Engineer: What surface of the target does this binder cover?

Analyst: Mostly the face of a beta sheet, with some neighbouring loops, on the fluoroacetyl-CoA-specific thioesterase-like domain-containing protein from Aeropyrum. Charged side chains border a hydrophobic patch there, and the 91-residue minibinder lays its own strands across it. All structures and binding effects discussed here are computed, not measured.

Engineer: The target sequence is: MPPDLEGLEGFTCSKEWIAEEGHAALHLKHMGLQVLATPYMLLYGEVTARECLDQHLPAGMASVGVEALVRHLAPIPVGSRVMIEARIISVDGKGVSIVIRVKRHDGTLAGEIYHVRRIVRLEELKKRIKQPHS

The starting binder is: DILEFLKKAVEIKLYQEGNVVVVNLYLKDKKGKEYLLRIVIFLIGNDAIAYIMFYEHIDGVNYPLSSVREEATREEALEFIKKVEEEIEKR

Folding the sequences together gives this model.
Amino acid sequence: MPPDLEGLEGFTCSKEWIAEEGHAALHLKHMGLQVLATPYMLLYGEVTARECLDQHLPAGMASVGVEALVRHLAPIPVGSRVMIEARIISVDGKGVSIVIRVKRHDGTLAGEIYHVRRIVRLEELKKRIKQPHS
Amino acid sequence: DILEFLKKAVEIKLYQEGNVVVVNLYLKDKKGKEYLLRIVIFLIGNDAIAYIMFYEHIDGVNYPLSSVREEATREEALEFIKKVEEEIEKR
Repeated sequence: MPPDLEGLEGFTCSKEWIAEEGHAALHLKHMGLQVLATPYMLLYGEVTARECLDQHLPAGMASVGVEALVRHLAPIPVGSRVMIEARIISVDGKGVSIVIRVKRHDGTLAGEIYHVRRIVRLEELKKRIKQPHS
Repeated sequence: DILEFLKKAVEIKLYQEGNVVVVNLYLKDKKGKEYLLRIVIFLIGNDAIAYIMFYEHIDGVNYPLSSVREEATREEALEFIKKVEEEIEKR
């Protein structure tokens, strides 16, 4: 039975990130342009959302990402600060939907992500990994 | 037709954060089997992109059945959102 998390709808977390050089778009690096690659914007967003949700889960439980719809709206320079806000918008059984907004320090909205995480028991996840269905 | 599902939904939830709007239509068939129709709308200037995702719902888990991406104008998206709000108000 999943925990009752419906009281979390509307709960919002934020986290500041520094766009790391190792997370730059590689094809632009040879041209002297260092901007955060979309997969790493998603990584920062997913980590922020996971921490926001999983702090409320009991021992032995965690969340796993199952869906992400990503819009990368503006470039994020390497070395710059970004503020990532994650808001839990709906809880539906074991599924938790989160909207993630990525803002540059100048206020520019650089990303919007609709993200879904599934609440899992870690022991059940271990069993599924050992005996997957084809 | 999404509007037919809107009328038939057992429960309707609408959420908005910035330019992202999420509509959850909770559905049951004649045998009582549960489904979710989720519409995620990104409002982008004068346009909108909608992701329409259909799931079967079993023991608290949504299992994907299908999805489609549709383009619309912002006005068309807002008109749909208004119809969702009106349906929620009736209930």

How does E17I+M53L in the binder look for binding?

Analyst: Unremarkable, with predicted binding about unchanged. On the binder's first strand, E17 forms a salt bridge with target R87 and rests against V99 and R101. Isoleucine gives up the bridge and the R101 contact but reaches target I89. On the fourth strand, M53 grazes target E67 and Y114, and leucine grazes only E67. Elsewhere, binder R38 gains a salt bridge with target D92, while binder V61 leaves target K94. The effects of the two changes cannot be separated, and neither is kept.

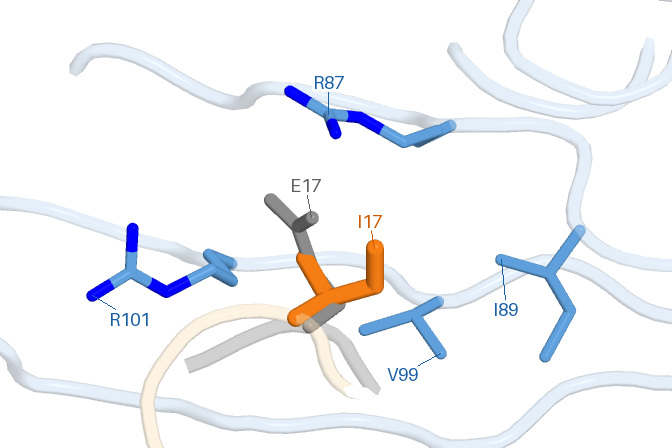
Binder change E17I, with the old side chain gray, the new one orange, and target R87, I89, V99 and R101 blue. Throughout, dashed lines are the polar contacts of just the one model drawn; only those that persist from model to model count as bonds in the text.

Engineer: Should F42D be avoided?

Analyst: Yes, predicted binding drops. F42, on the binder's third strand, lies against target L69 and R71. The aspartate variant cannot be placed reliably, so its contacts are unknown. A short, charged group is presumably a poor substitute for a ring covering leucine. F42 stays.

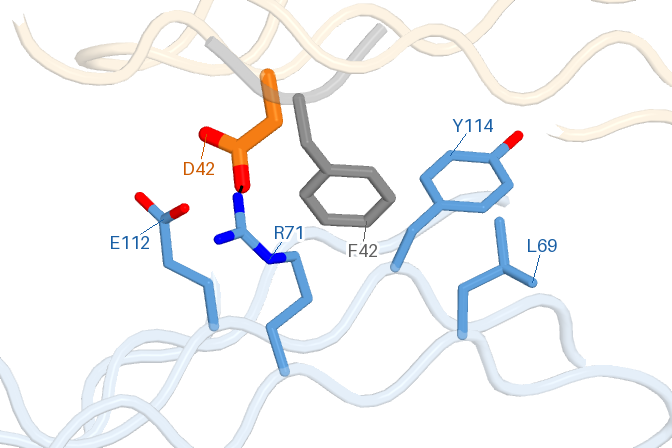
Binder change F42D with target L69, R71, E112 and Y114.

Engineer: Does binding get worse or better with V61I?

Analyst: Most likely neither. Either side chain on the binder's fifth strand touches target K94 and R118, so the extra carbon finds no new partner. A salt bridge appears between binder R38 and target D92 without evident benefit, and valine is retained.

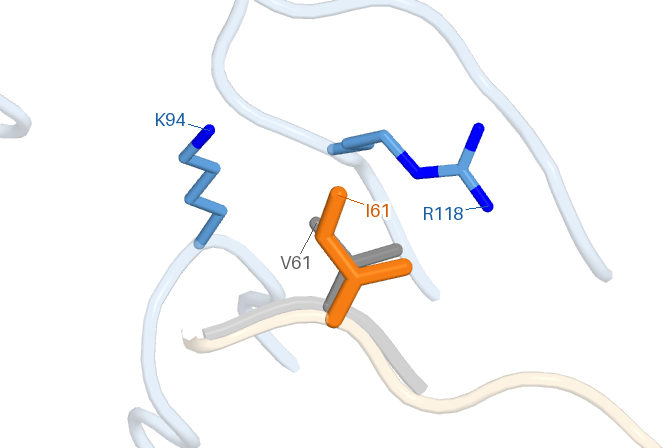
Binder change V61I with target K94 and R118.

Engineer: What happens when the binder carries E89A?

Analyst: Binding is expected to stay level. This position on the binder's second helix makes no lasting contact with the target as either glutamate or alanine. The starting binder remains the best design so far.

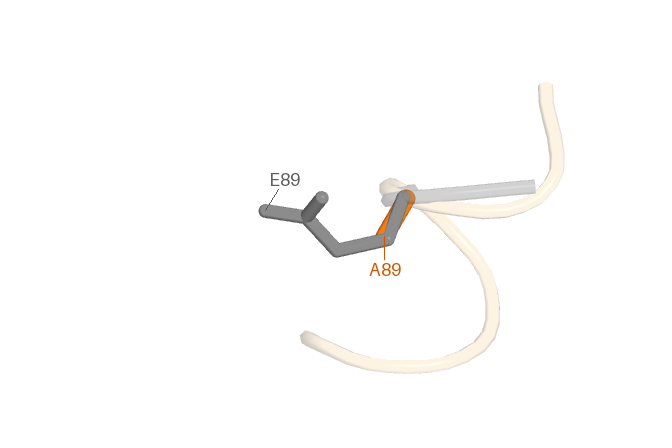
Binder change E89A, with no target residue near enough to draw.

Engineer: How does H57Q look?

Analyst: Modelled binding is much the same. H57, on the binder's fourth strand, only brushes target D92. Glutamine makes a hydrogen bond to that aspartate, but this neutral pairing apparently adds too little, and it is not kept.

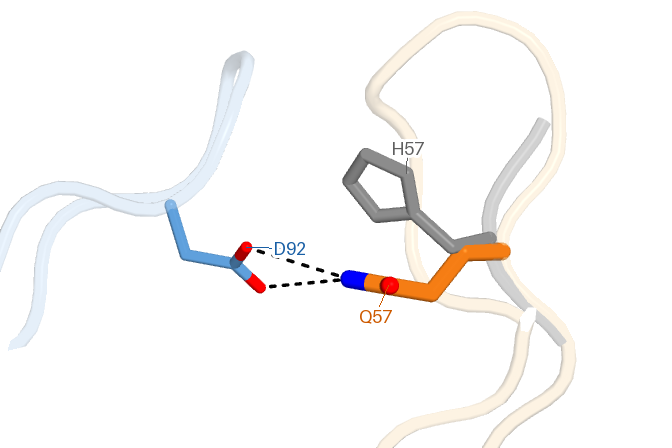
Binder change H57Q with target D92.

Engineer: Should V40K be avoided?

Analyst: Yes, predicted binding falls sharply. V40, on the binder's third strand, sits against target L69 and Y114. With lysine, no dependable arrangement of the complex emerges. The likely trouble is forcing a long, charged side chain into a hydrophobic contact, away from water. Valine stays.

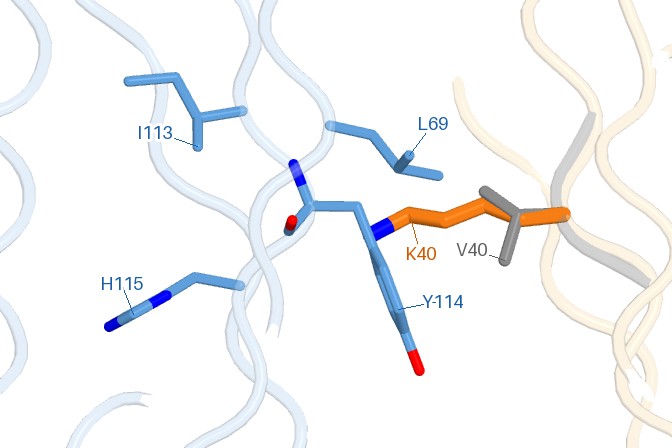
Binder change V40K, overlaid on the earlier design's pose, with target L69, I113, Y114 and H115.

Engineer: Can you tell me whether binding gets worse or better with H57R?

Analyst: Better, according to the predictions. Where the binder's histidine scarcely reaches target D92, arginine forms a salt bridge with it. Since glutamine's hydrogen bond makes no appreciable difference, the positive charge, perhaps helped by the longer reach, seems to be what counts. This variant becomes the best design so far.

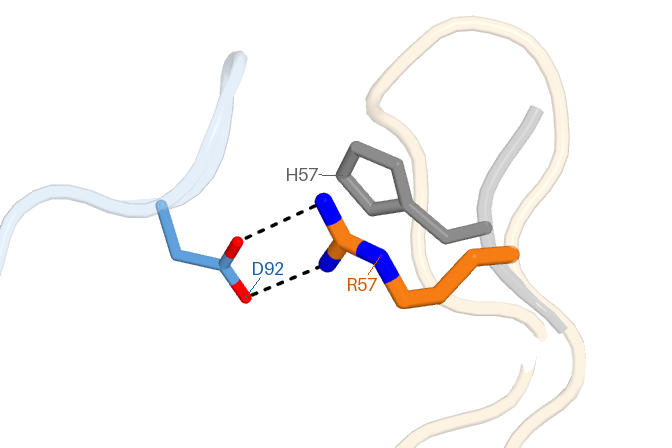
Binder change H57R with target D92.

Engineer: What happens when that design also carries G60L?

Analyst: Computed binding holds level. This binder loop residue forms a backbone-to-backbone hydrogen bond with target K94. Leucine preserves the bond and adds contact with target G93, to no clear advantage, so glycine remains.

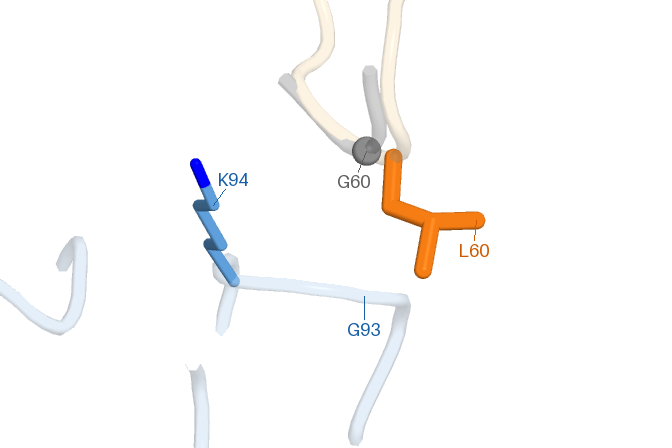
Binder change G60L with target G93 and K94.

Engineer: How does I12V look for binding?

Analyst: Essentially unchanged in the prediction. Although this position is on the binder's first strand, neither isoleucine nor the smaller valine engages the target consistently. The change is set aside.

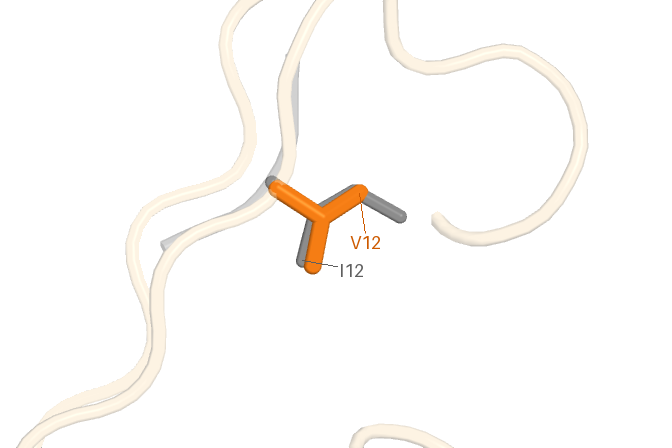
Binder change I12V, with no target residue near enough to draw.

Engineer: Should E17Y be avoided?

Analyst: No, it boosts predicted binding. In the best design so far, E17 touches target V99 and forms a salt bridge with R87, but also sits near the target's negatively charged E85. Tyrosine trades the bridge for a hydrogen bond to E85 and lies against R87, V99 and R101. Binder N19 also gains contact with target E112.

Relief of charge repulsion may help, but isoleucine removes the charge too and shows no gain alongside M53L. That suggests the broad ring and its hydrogen bond contribute. E17Y is carried forward with H57R.

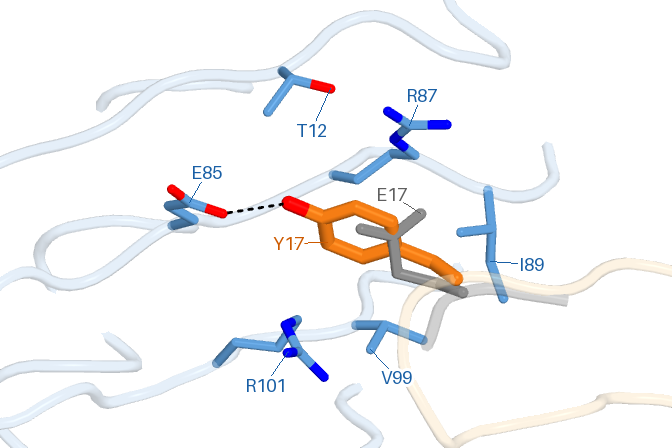
Binder change E17Y with target T12, E85, R87, I89, V99 and R101.

Engineer: Is binding worse or better with Y51L?

Analyst: Worse, the predictions say. Tyrosine and leucine at this spot on the binder's fourth strand both meet target L69, so the contacts do not explain the loss. The flat ring may simply cover that surface better. Y51 stays.

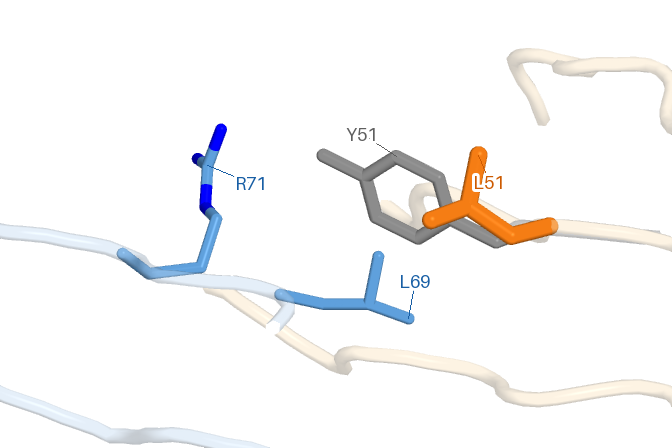
Binder change Y51L with target L69 and R71.

Engineer: What happens when the best design so far carries V40K?

Analyst: Predicted binding deteriorates severely again. Binder V40 still nestles against target L69 and Y114, while the lysine variant has no trustworthy placement. The gains at positions 17 and 57 apparently cannot offset a charge in this hydrophobic patch, and the change is dropped.

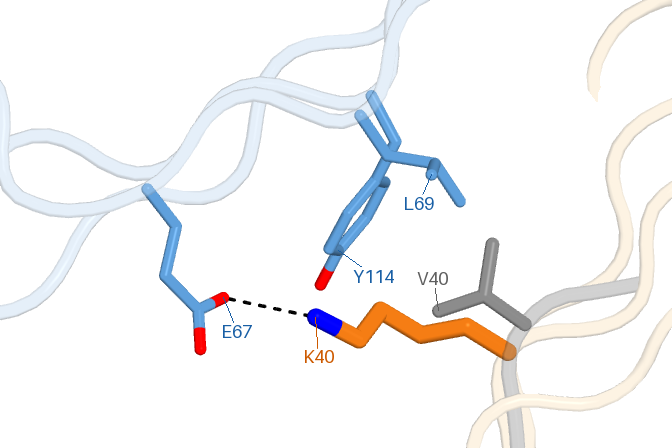
Binder change V40K with target E67, L69 and Y114.

Engineer: How does Y17W+I44E look?

Analyst: Promising: modelled binding improves. Tryptophan loses tyrosine's hydrogen bond but spreads further, touching target T12 and E85 as well as R87, V99 and R101. On the binder's third strand, I44 only skims target R71, whereas glutamate forms a salt bridge with it. Binder Y26 also gains a hydrogen bond to target D92.

Wider packing and the new charge pair are both plausible causes, but no variant isolates either change. Both enter the best design so far.

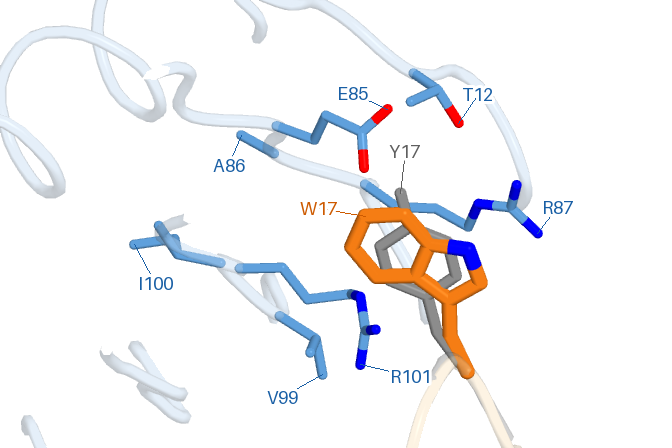
Binder change Y17W with target residues including T12, E85, R87, V99 and R101.

Engineer: Should M53Y be avoided?

Analyst: Yes, computed binding weakens. Binder M53 now rests on target L69, as does the tyrosine replacing it, but binder N19 loses its contact with target E112. Leucine appears tolerated here alongside E17I, so perhaps the bulkier, rigid ring disturbs how the sheets meet. Methionine is retained.

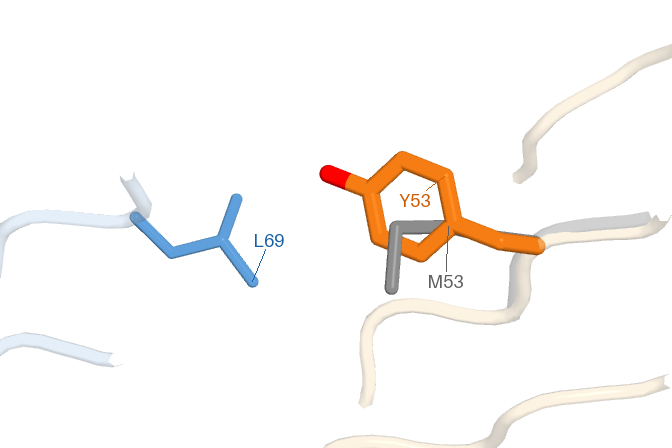
Binder change M53Y with target L69.

Engineer: Does I49V make binding worse or better?

Analyst: Neither is expected. On the binder's fourth strand, I49 makes only glancing contact with target R71. Valine settles against that arginine, and binder Y51 gains a hydrogen bond to it, yet these contacts bring no clear benefit. I49 stays.

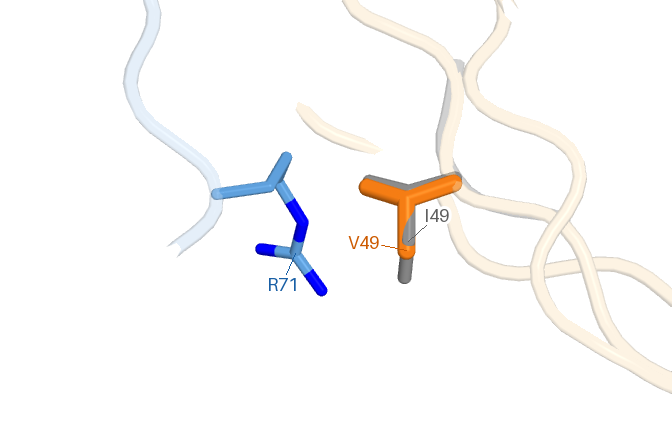
Binder change I49V with target R71.

Engineer: What happens to binding with R38K?

Analyst: It is predicted to stay level. From the binder's third strand, arginine and lysine each form a salt bridge with target E67, and each lies against target Y114 and hydrogen-bonds to it. Binder V61 also picks up contact with target R118. Either positive side chain seems to serve, and arginine remains.

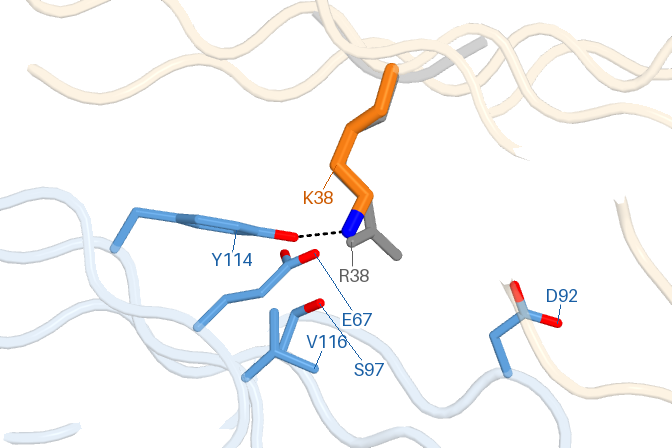
Binder change R38K with target E67, D92, S97, Y114 and V116.

Engineer: Which design is best overall?

Analyst: The one carrying E17W+I44E+H57R relative to the start. Its predicted binding is far better than the starting binder's, and its interface is modelled with confidence.

Its sequence is: DILEFLKKAVEIKLYQWGNVVVVNLYLKDKKGKEYLLRIVIFLEGNDAIAYIMFYERIDGVNYPLSSVREEATREEALEFIKKVEEEIEKR

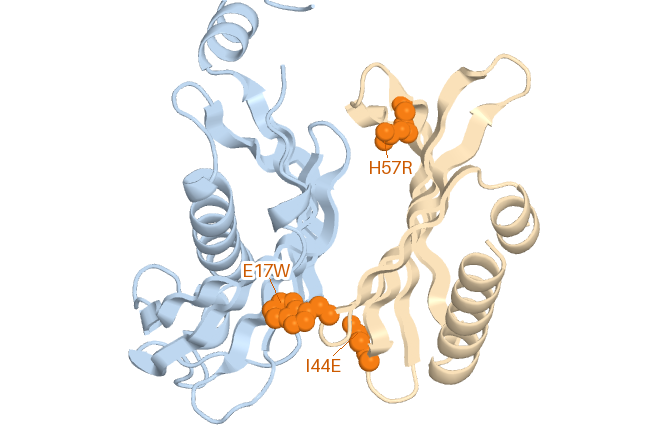
The whole final complex, with the target pale blue, the binder pale orange, and the side chains that differ from the start as orange spheres.

Engineer: What does this target want from a binder?

Analyst: The predictions favor a hydrophobic centre, with binder V40 against target L69 and Y114, and the rings of binder F42 and Y51 over L69. Flexible methionine suits binder position 53 better than tyrosine. At binder position 17 they favor a large aromatic side chain spanning target R87, V99 and R101.

Around that centre they favor complementary charges: binder R57 facing target D92, and arginine or lysine at binder position 38 facing target E67. Binder E44 opposite target R71 fits this pattern, though its support comes only in combination with W17.

They argue most strongly against lysine at binder position 40, and also against aspartate at 42, leucine at 51 and tyrosine at 53. Extra hydrophobic bulk at 60 or 61 and the changes away from the interface offer no predicted gain.